The target is a DUF6968 domain-containing protein from Rhodopseudomonas palustris.

Target sequence: MARTLMVQAKDSSPRVDVQIFPPKAGKSSWECAWQIKWPDRTRTNSGHGVDSMQAVLHAMQMVGSELYASEEHRSGHLTWKEGYSGYGFPVQVRIRDLLLRDDAKFL

Starting minibinder: SEEERRRRALRKARRDAEEYIRALRAAGLYDPERDRYVVSVLRDGYQVTFLVVRGRVTPVDVVRVD

Backbone model:
């Protein structure tokens, strides 16, 4: 599964490529690897779950959290699709709320 | 007990998250004054998620996945 976002820069809009790989059964949990290829860095990790569906859900939530925690998001330069204000990933409400409250402390 | 297993998992996961952040800082990839991270680790059958803001590592989710 894949999604492309963009970082708005001075003279360009370099891409951010997101991949979520097929879940696989591990020793004690299902594992769903994911990857975010930023223009200047690559982030990788895995979501884990009691089954393949939960592993995928957790992987998507981790990707969402990574995007919202990024400086590219905080600065307002990260975009996905015209007319959308979000990035189309599930994000645990508590994590999003904590990030917004932290931003408010410095405004 | 399950509660003891959970507490141990959280302690181990916090050390992992702190170690990860220290490695990023040593590599010049983390500035505690500006950078925020969401770190998830697996320990003792629990997936533990931390929010890292200004060097503070706060657990925000602890889910049994085994």
């Amino acid at each position: 599964m894949a999604r492309t976002l963009m970082v708005q820069a001075k003279d360009s809009s370099p891409r951010v490529d997101v991949q979520i790989f097929p879940p696989k059964a591990g020793k004690s949990s299902w594992e769903c690897a994911w990857q975010i290829k930023w223009p200047d860095r690559t982030r990788t990790n895995s979501g884990h779950g009691v089954d393949s569906m939960q592993a995928v859900l957790h992987a998507m939530q981790m990707v969402g959290s990574e995007l919202y925690a990024s400086e590219e998001h905080r600065s307002g330069h990260l975009t996905w699709k015209e007319g959308y204000s979000g990035y189309g990933f599930p994000v645990q409400v508590r994590i999003r709320d904590l990030l917004l409250r932290d931003d408010a402390k410095f405004l | 007990s399950e509660e003891e297993r959970r507490r141990r998992a959280l302690r181990k996961a916090r050390r992992d998250a702190e170690e990860y952040i220290r490695a990023l800082r040593a590599a010049g990839l983390y500035d505690p004054e500006r950078d925020r991270y969401v770190v998830s680790v697996l320990r003792d059958g629990y997936q533990v998620t931390f929010l890292v803001v200004r060097g503070r590592v706060t657990p925000v989710d602890v889910v049994r996945v085994d």

All structures and binding effects here are computed, and only experiments could confirm them.

Q: What happens when the binder's last residue reverses its charge, in D66R?

A: The mutation is predicted to be tolerated. Neither version settles into a reliable position on the target, so there are no contacts to compare. The starting design remains the incumbent.

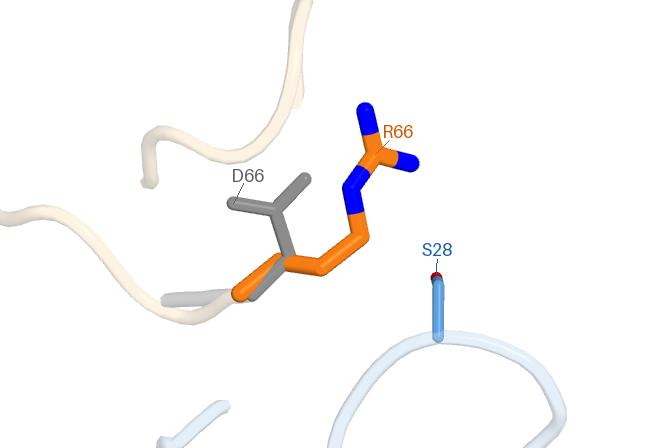
D66R near target S28, with the old side chain gray, the new one orange and target residues blue. Only one of the repeated predictions is pictured each time, with dashes for its possible hydrogen bonds; only those that persist from model to model count as bonds in the text.

Q: What about V53T, in the binder's second strand?

A: Predicted binding is about the same. Threonine keeps valine's branched shape and adds a hydroxyl, but the binder's placement is still uncertain, and the mutation is dropped.

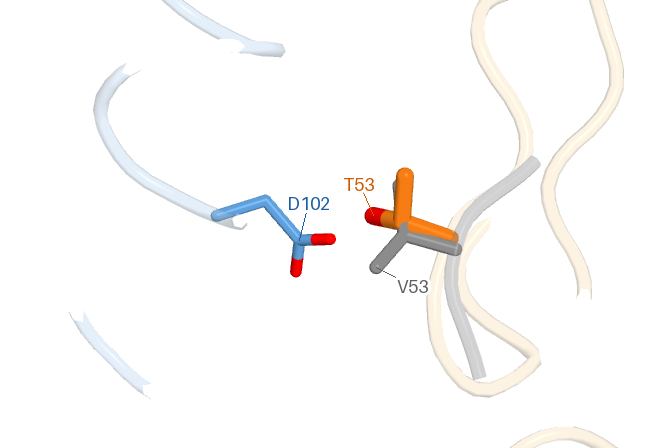
V53T with target D102.

Q: How do S40N, Q47L, V65L and D66H fare together?

A: This variant is expected to be a weaker binder. The step alters two strands and the tail without yielding a trustworthy complex, so contacts cannot explain the decline. The incumbent stays.

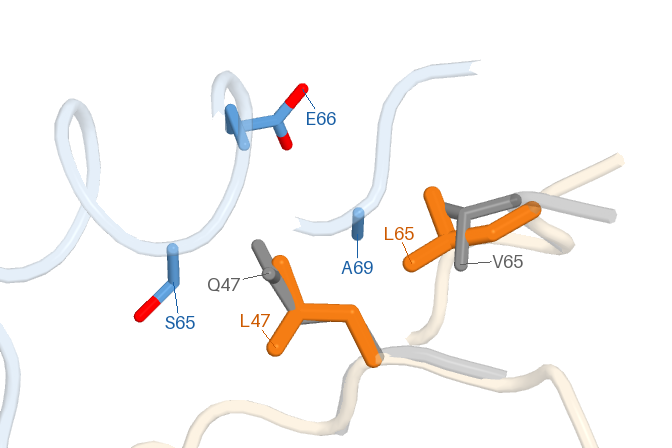
V65L and Q47L with target S65, E66 and A69, the old binder overlaid on the new pose.

Q: Does R54N, which removes a positive charge from a binder loop, make a difference?

A: No real change in binding is predicted. With either side chain, where the binder sits remains unresolved, and R54 is retained.

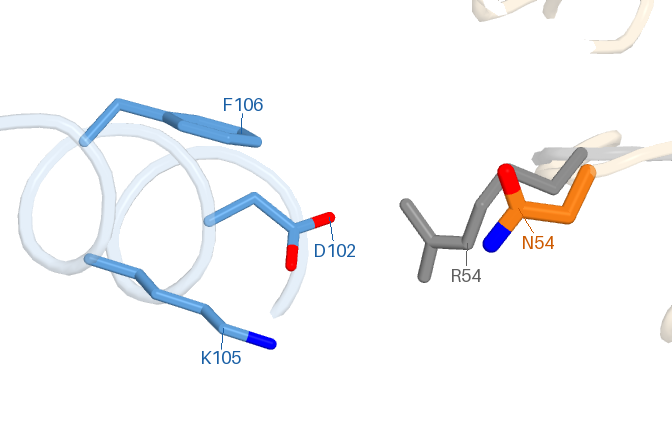
R54N with target D102, K105 and F106.

Q: And V65H, in the binder's tail?

A: It is expected to hurt. A small nonpolar side chain becomes a larger polar ring, but without a dependable complex the cause is unclear. Valine stays.

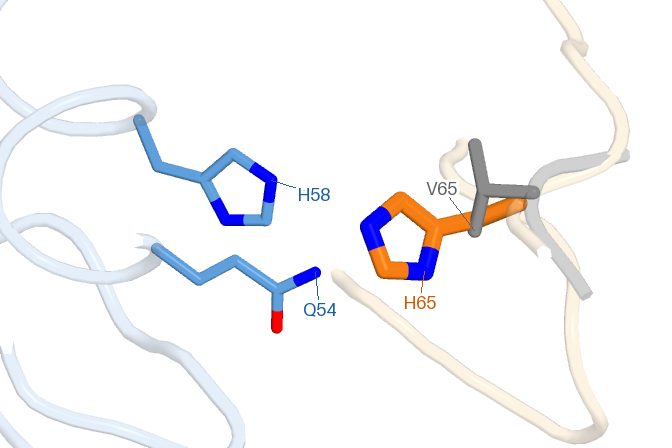
V65H with target Q54 and H58, the old binder overlaid on the new pose.

Q: What comes of combining Y37R, V38P, T49I and D66E?

A: The combination is predicted to be advantageous and becomes the incumbent. For the first time the binder has a well-defined position. Its P38, in the first strand, rests against target helix residues S65, E66 and A69, while I49, in the second, meets target M62, a natural partner for a nonpolar side chain. The binder's E66 touches and hydrogen-bonds to target S28. Its R37 lies near target R43, a pairing of like charges. Added nonpolar contact may explain the gain, but no single mutation can take the credit.

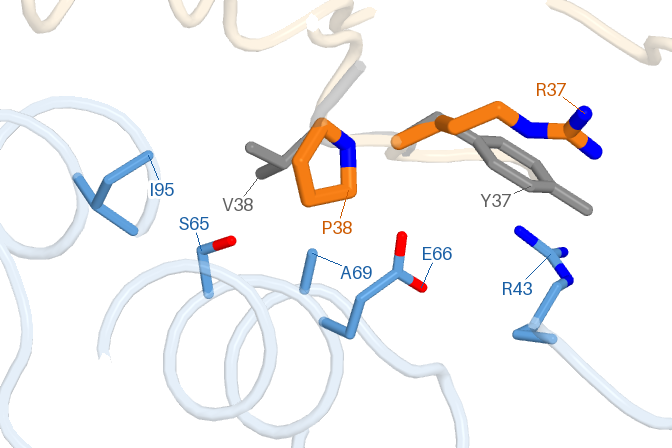
V38P and Y37R with target R43, S65, E66, A69 and I95.

Q: What follows from R36T, R54L, V63A and V65A?

A: The variant is predicted to bind far more weakly and is set aside. In the incumbent, loop residue R36 lies against target R74 and L99 and forms salt bridges with target D102 and D103. Binder R54 also pairs with D102 and touches target F106. Binder V63 meets target H58, and V65 meets target S29, H48 and G49. The variant loses its defined position, perhaps because it removes charge pairs and trims nonpolar surface at once.

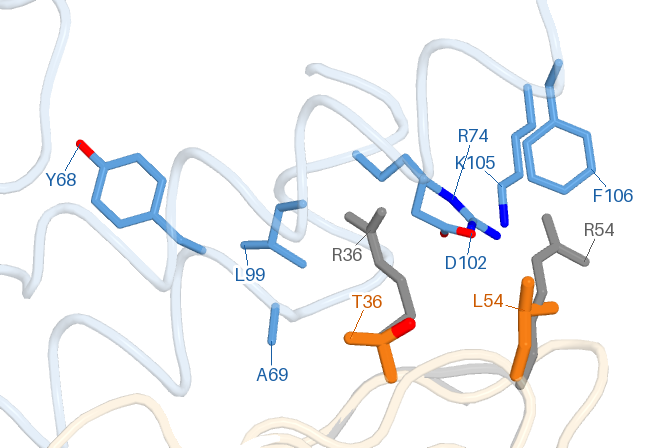
R36T and R54L with target Y68, A69, R74, L99, D102, K105 and F106, the variant overlaid on the earlier pose.

Q: How does V65H behave in the present incumbent?

A: It is predicted to be severely damaging. Binder V65 nestles against target S29, H48 and G49, with a backbone hydrogen bond to target V50. Histidine alone is enough to leave the complex uncertain, suggesting that this spot suits a compact nonpolar side chain better than a polar ring. V65 stays.

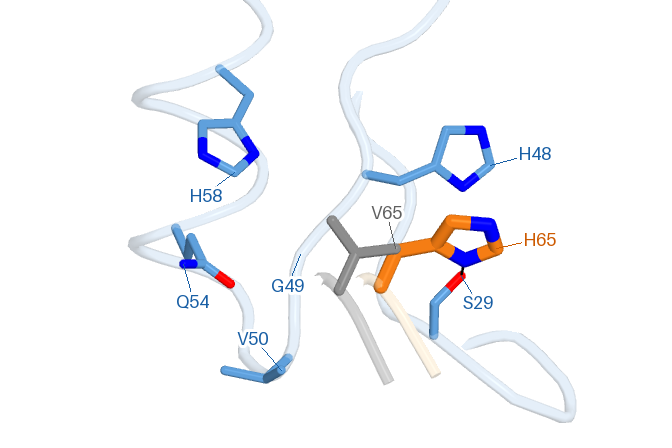
V65H with target S29, H48, G49, V50, Q54 and H58.

Q: What do R36M, I49Y, L51V and V60F do as a group?

A: They are expected to hurt greatly, and none is kept. Besides changing R36, they disturb nonpolar contacts on the binder's strands: I49 with target M62, L51 with target L98 and L99, and V60 with target R94 and I95. No credible binding position survives. The aromatic rings may be too bulky, though the step cannot separate the causes.

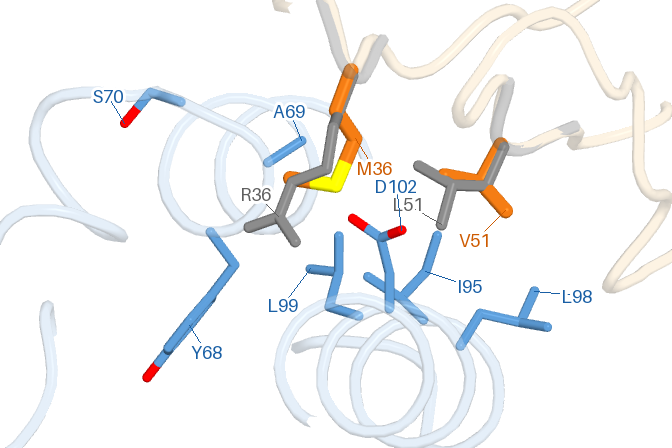
R36M and L51V with target Y68, A69, S70, I95, L98, L99 and D102, the variant overlaid on the earlier pose.

Q: What is the effect of R37M?

A: Binding is predicted to be essentially unchanged. Methionine removes the positive charge beside target R43 but only grazes that residue and target A69. Perhaps the repulsion costs little in the first place. R37 remains.

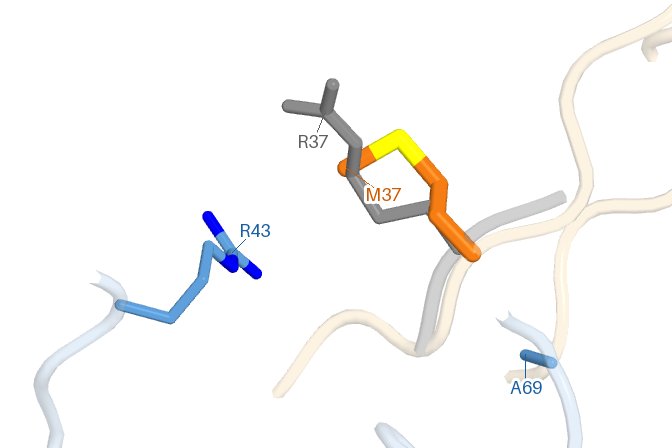
R37M with target R43 and A69.

Q: How about V57P, in the binder's third strand?

A: This variant is expected to be a stronger binder, and it takes over as the incumbent. Neither valine nor proline makes lasting contact with the target, and binder L51 and R54 actually lose their contacts with target L98 and F106, respectively. Contacts therefore do not explain the gain. Proline restricts the backbone and might favor a useful local shape.

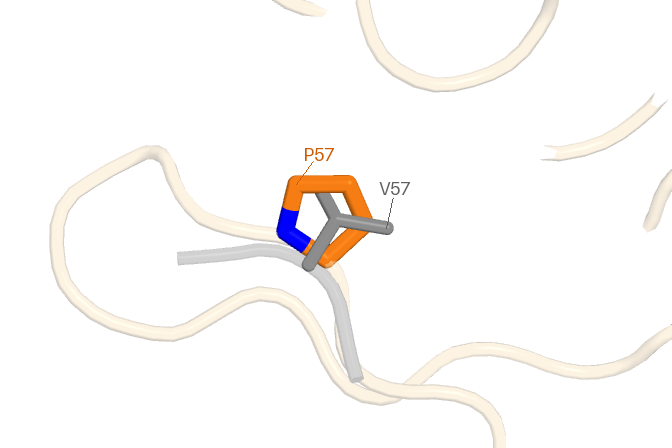
V57P, with no target residue close enough to be drawn.

Q: What if the binder's last side chain is shortened, in E66D?

A: The mutation is predicted to be tolerated. Glutamate hydrogen-bonds to target S28, whereas aspartate, with the same charge and less reach, just brushes target S28 and V50. That hydrogen bond appears dispensable, although the incumbent keeps E66.

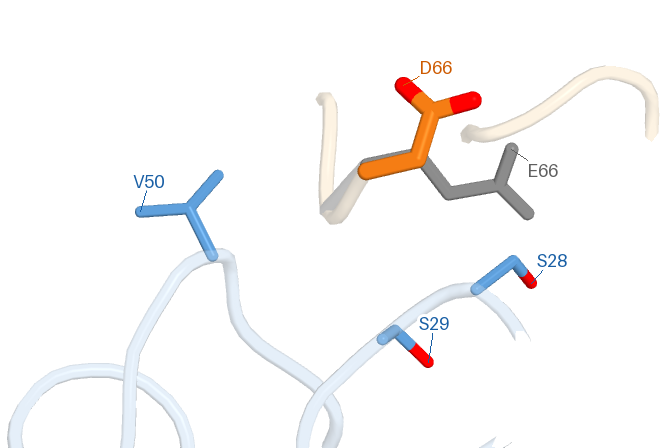
E66D with target S28, S29 and V50.

Q: And P38L, in the first strand?

A: The expected effect is neutral. Proline sits against target S65, E66 and A69; leucine touches target M62 and S65, and its backbone hydrogen-bonds to target E66. Elsewhere, binder D35 gains a salt bridge with target R43, and binder V60 reaches target L98. This helix surface seems to accept either nonpolar residue, and the added contacts bring no clear benefit. P38 stays.

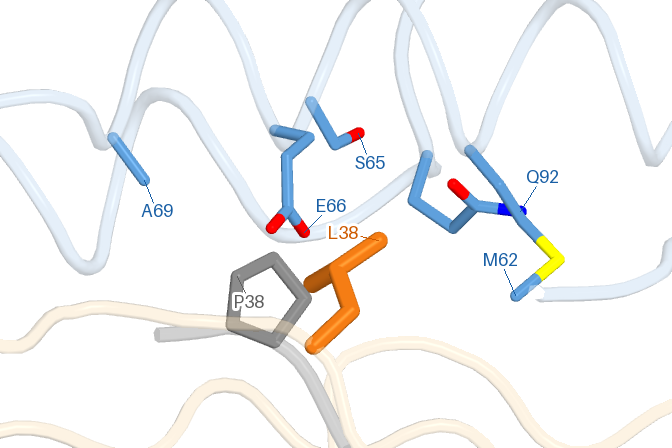
P38L with target M62, S65, E66, A69 and Q92.

Q: Where do L51K, P59I, R64Q and E66L lead?

A: Much weaker binding is predicted, so the incumbent stands. Binder L51 lies against target I95 and L99, the backbone of P59 hydrogen-bonds to target R94, R64 skims target V50 and Q54, and E66 bonds to target S28. The variant cannot be placed reliably. A charged lysine facing nonpolar residues is a plausible cause, but it is not tested alone.

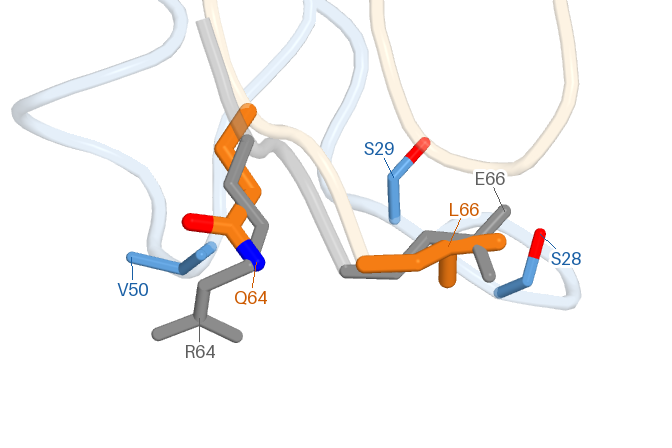
E66L and R64Q with target S28, S29 and V50, the variant overlaid on the earlier pose.

Q: What results from D35E, R37K, I49V and V60R?

A: The set is predicted to be very damaging and is discarded. The first two mutations conserve charge, at a binder position without a consistent partner and at one near target R43. I49V shortens the side chain touching target M62, while V60R puts a long, positive one where valine meets target Q92, R94 and I95. The complex becomes uncertain, possibly through lost nonpolar contact and repulsion from R94, though blame cannot be assigned.

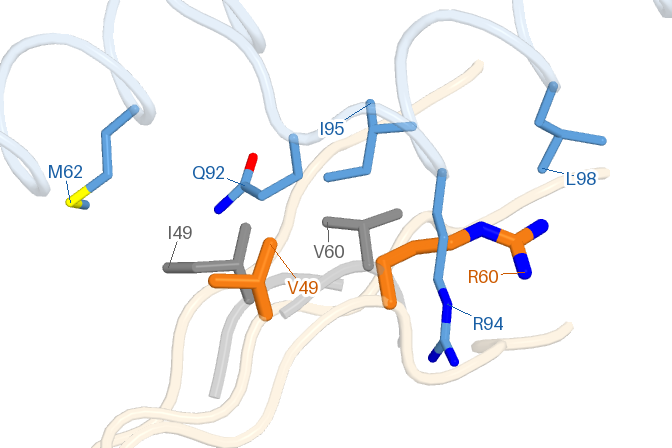
V60R and I49V with target M62, Q92, R94, I95 and L98.

Q: What does R36I do on its own?

A: The variant is predicted to bind far more tightly and becomes the incumbent. Binder R36 touches target A69, R74 and L99, hydrogen-bonds to the backbone of target Y68 and forms salt bridges with target D102 and D103, but it also brings its charge close to R74. Isoleucine keeps only the contacts with A69 and R74, while binder R37 now leans against target R43. Relief of repulsion and a good nonpolar fit may outweigh the lost bonds. Threonine and methionine also remove the charge, but appear only alongside other mutations in variants predicted to be much weaker, so uncharged residues cannot be assumed equivalent here.

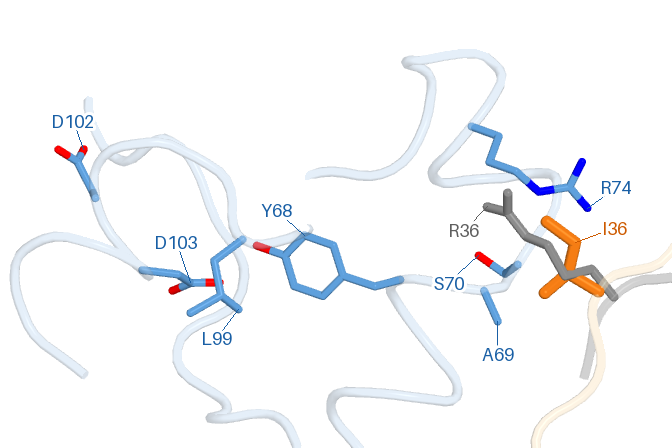
R36I with target Y68, A69, S70, R74, L99, D102 and D103.

This last incumbent is the best design overall, carrying R36I, Y37R, V38P, T49I, V57P and D66E. It has a confidently modelled interface and is expected to be a much stronger binder than the start.

Final sequence: SEEERRRRALRKARRDAEEYIRALRAAGLYDPERDIRPVSVLRDGYQVIFLVVRGRPTPVDVVRVE

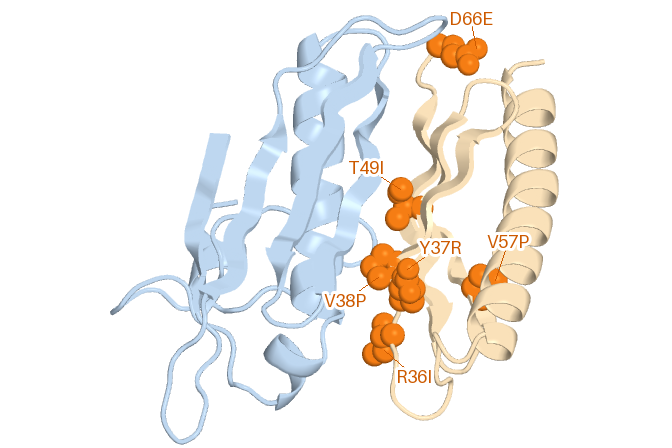
The final complex, with the target pale blue, the binder pale orange and side chains that differ from the start as orange spheres.

For this target, the predictions favor mostly nonpolar side chains of modest size along its helices and neighboring loops. On the binder, that means isoleucine at 36 against target A69 and R74, proline or leucine at 38 by target S65, and isoleucine at 49 on target M62. Binder valines at 60, 63 and 65 cover target Q92 and I95, H58, and the S29, H48 and G49 patch, respectively. Proline at 57 is favored without touching the target.

Around these, binder L42 and Q47 meet target H48, Q47 hydrogen-bonds to the target's backbone, and the backbones of binder R34 and P59 bond to target R74 and R94. There is latitude at binder position 37, for arginine or methionine, and at 66, for either acidic residue.

The predictions argue most clearly against histidine at binder position 65 and arginine at 36, despite its salt bridges. More tentatively, since the evidence comes from combined mutations, they disfavor aromatic rings at 49 and 60, positive charges at 51 and 60, and shrinking the nonpolar side chains that carry the interface.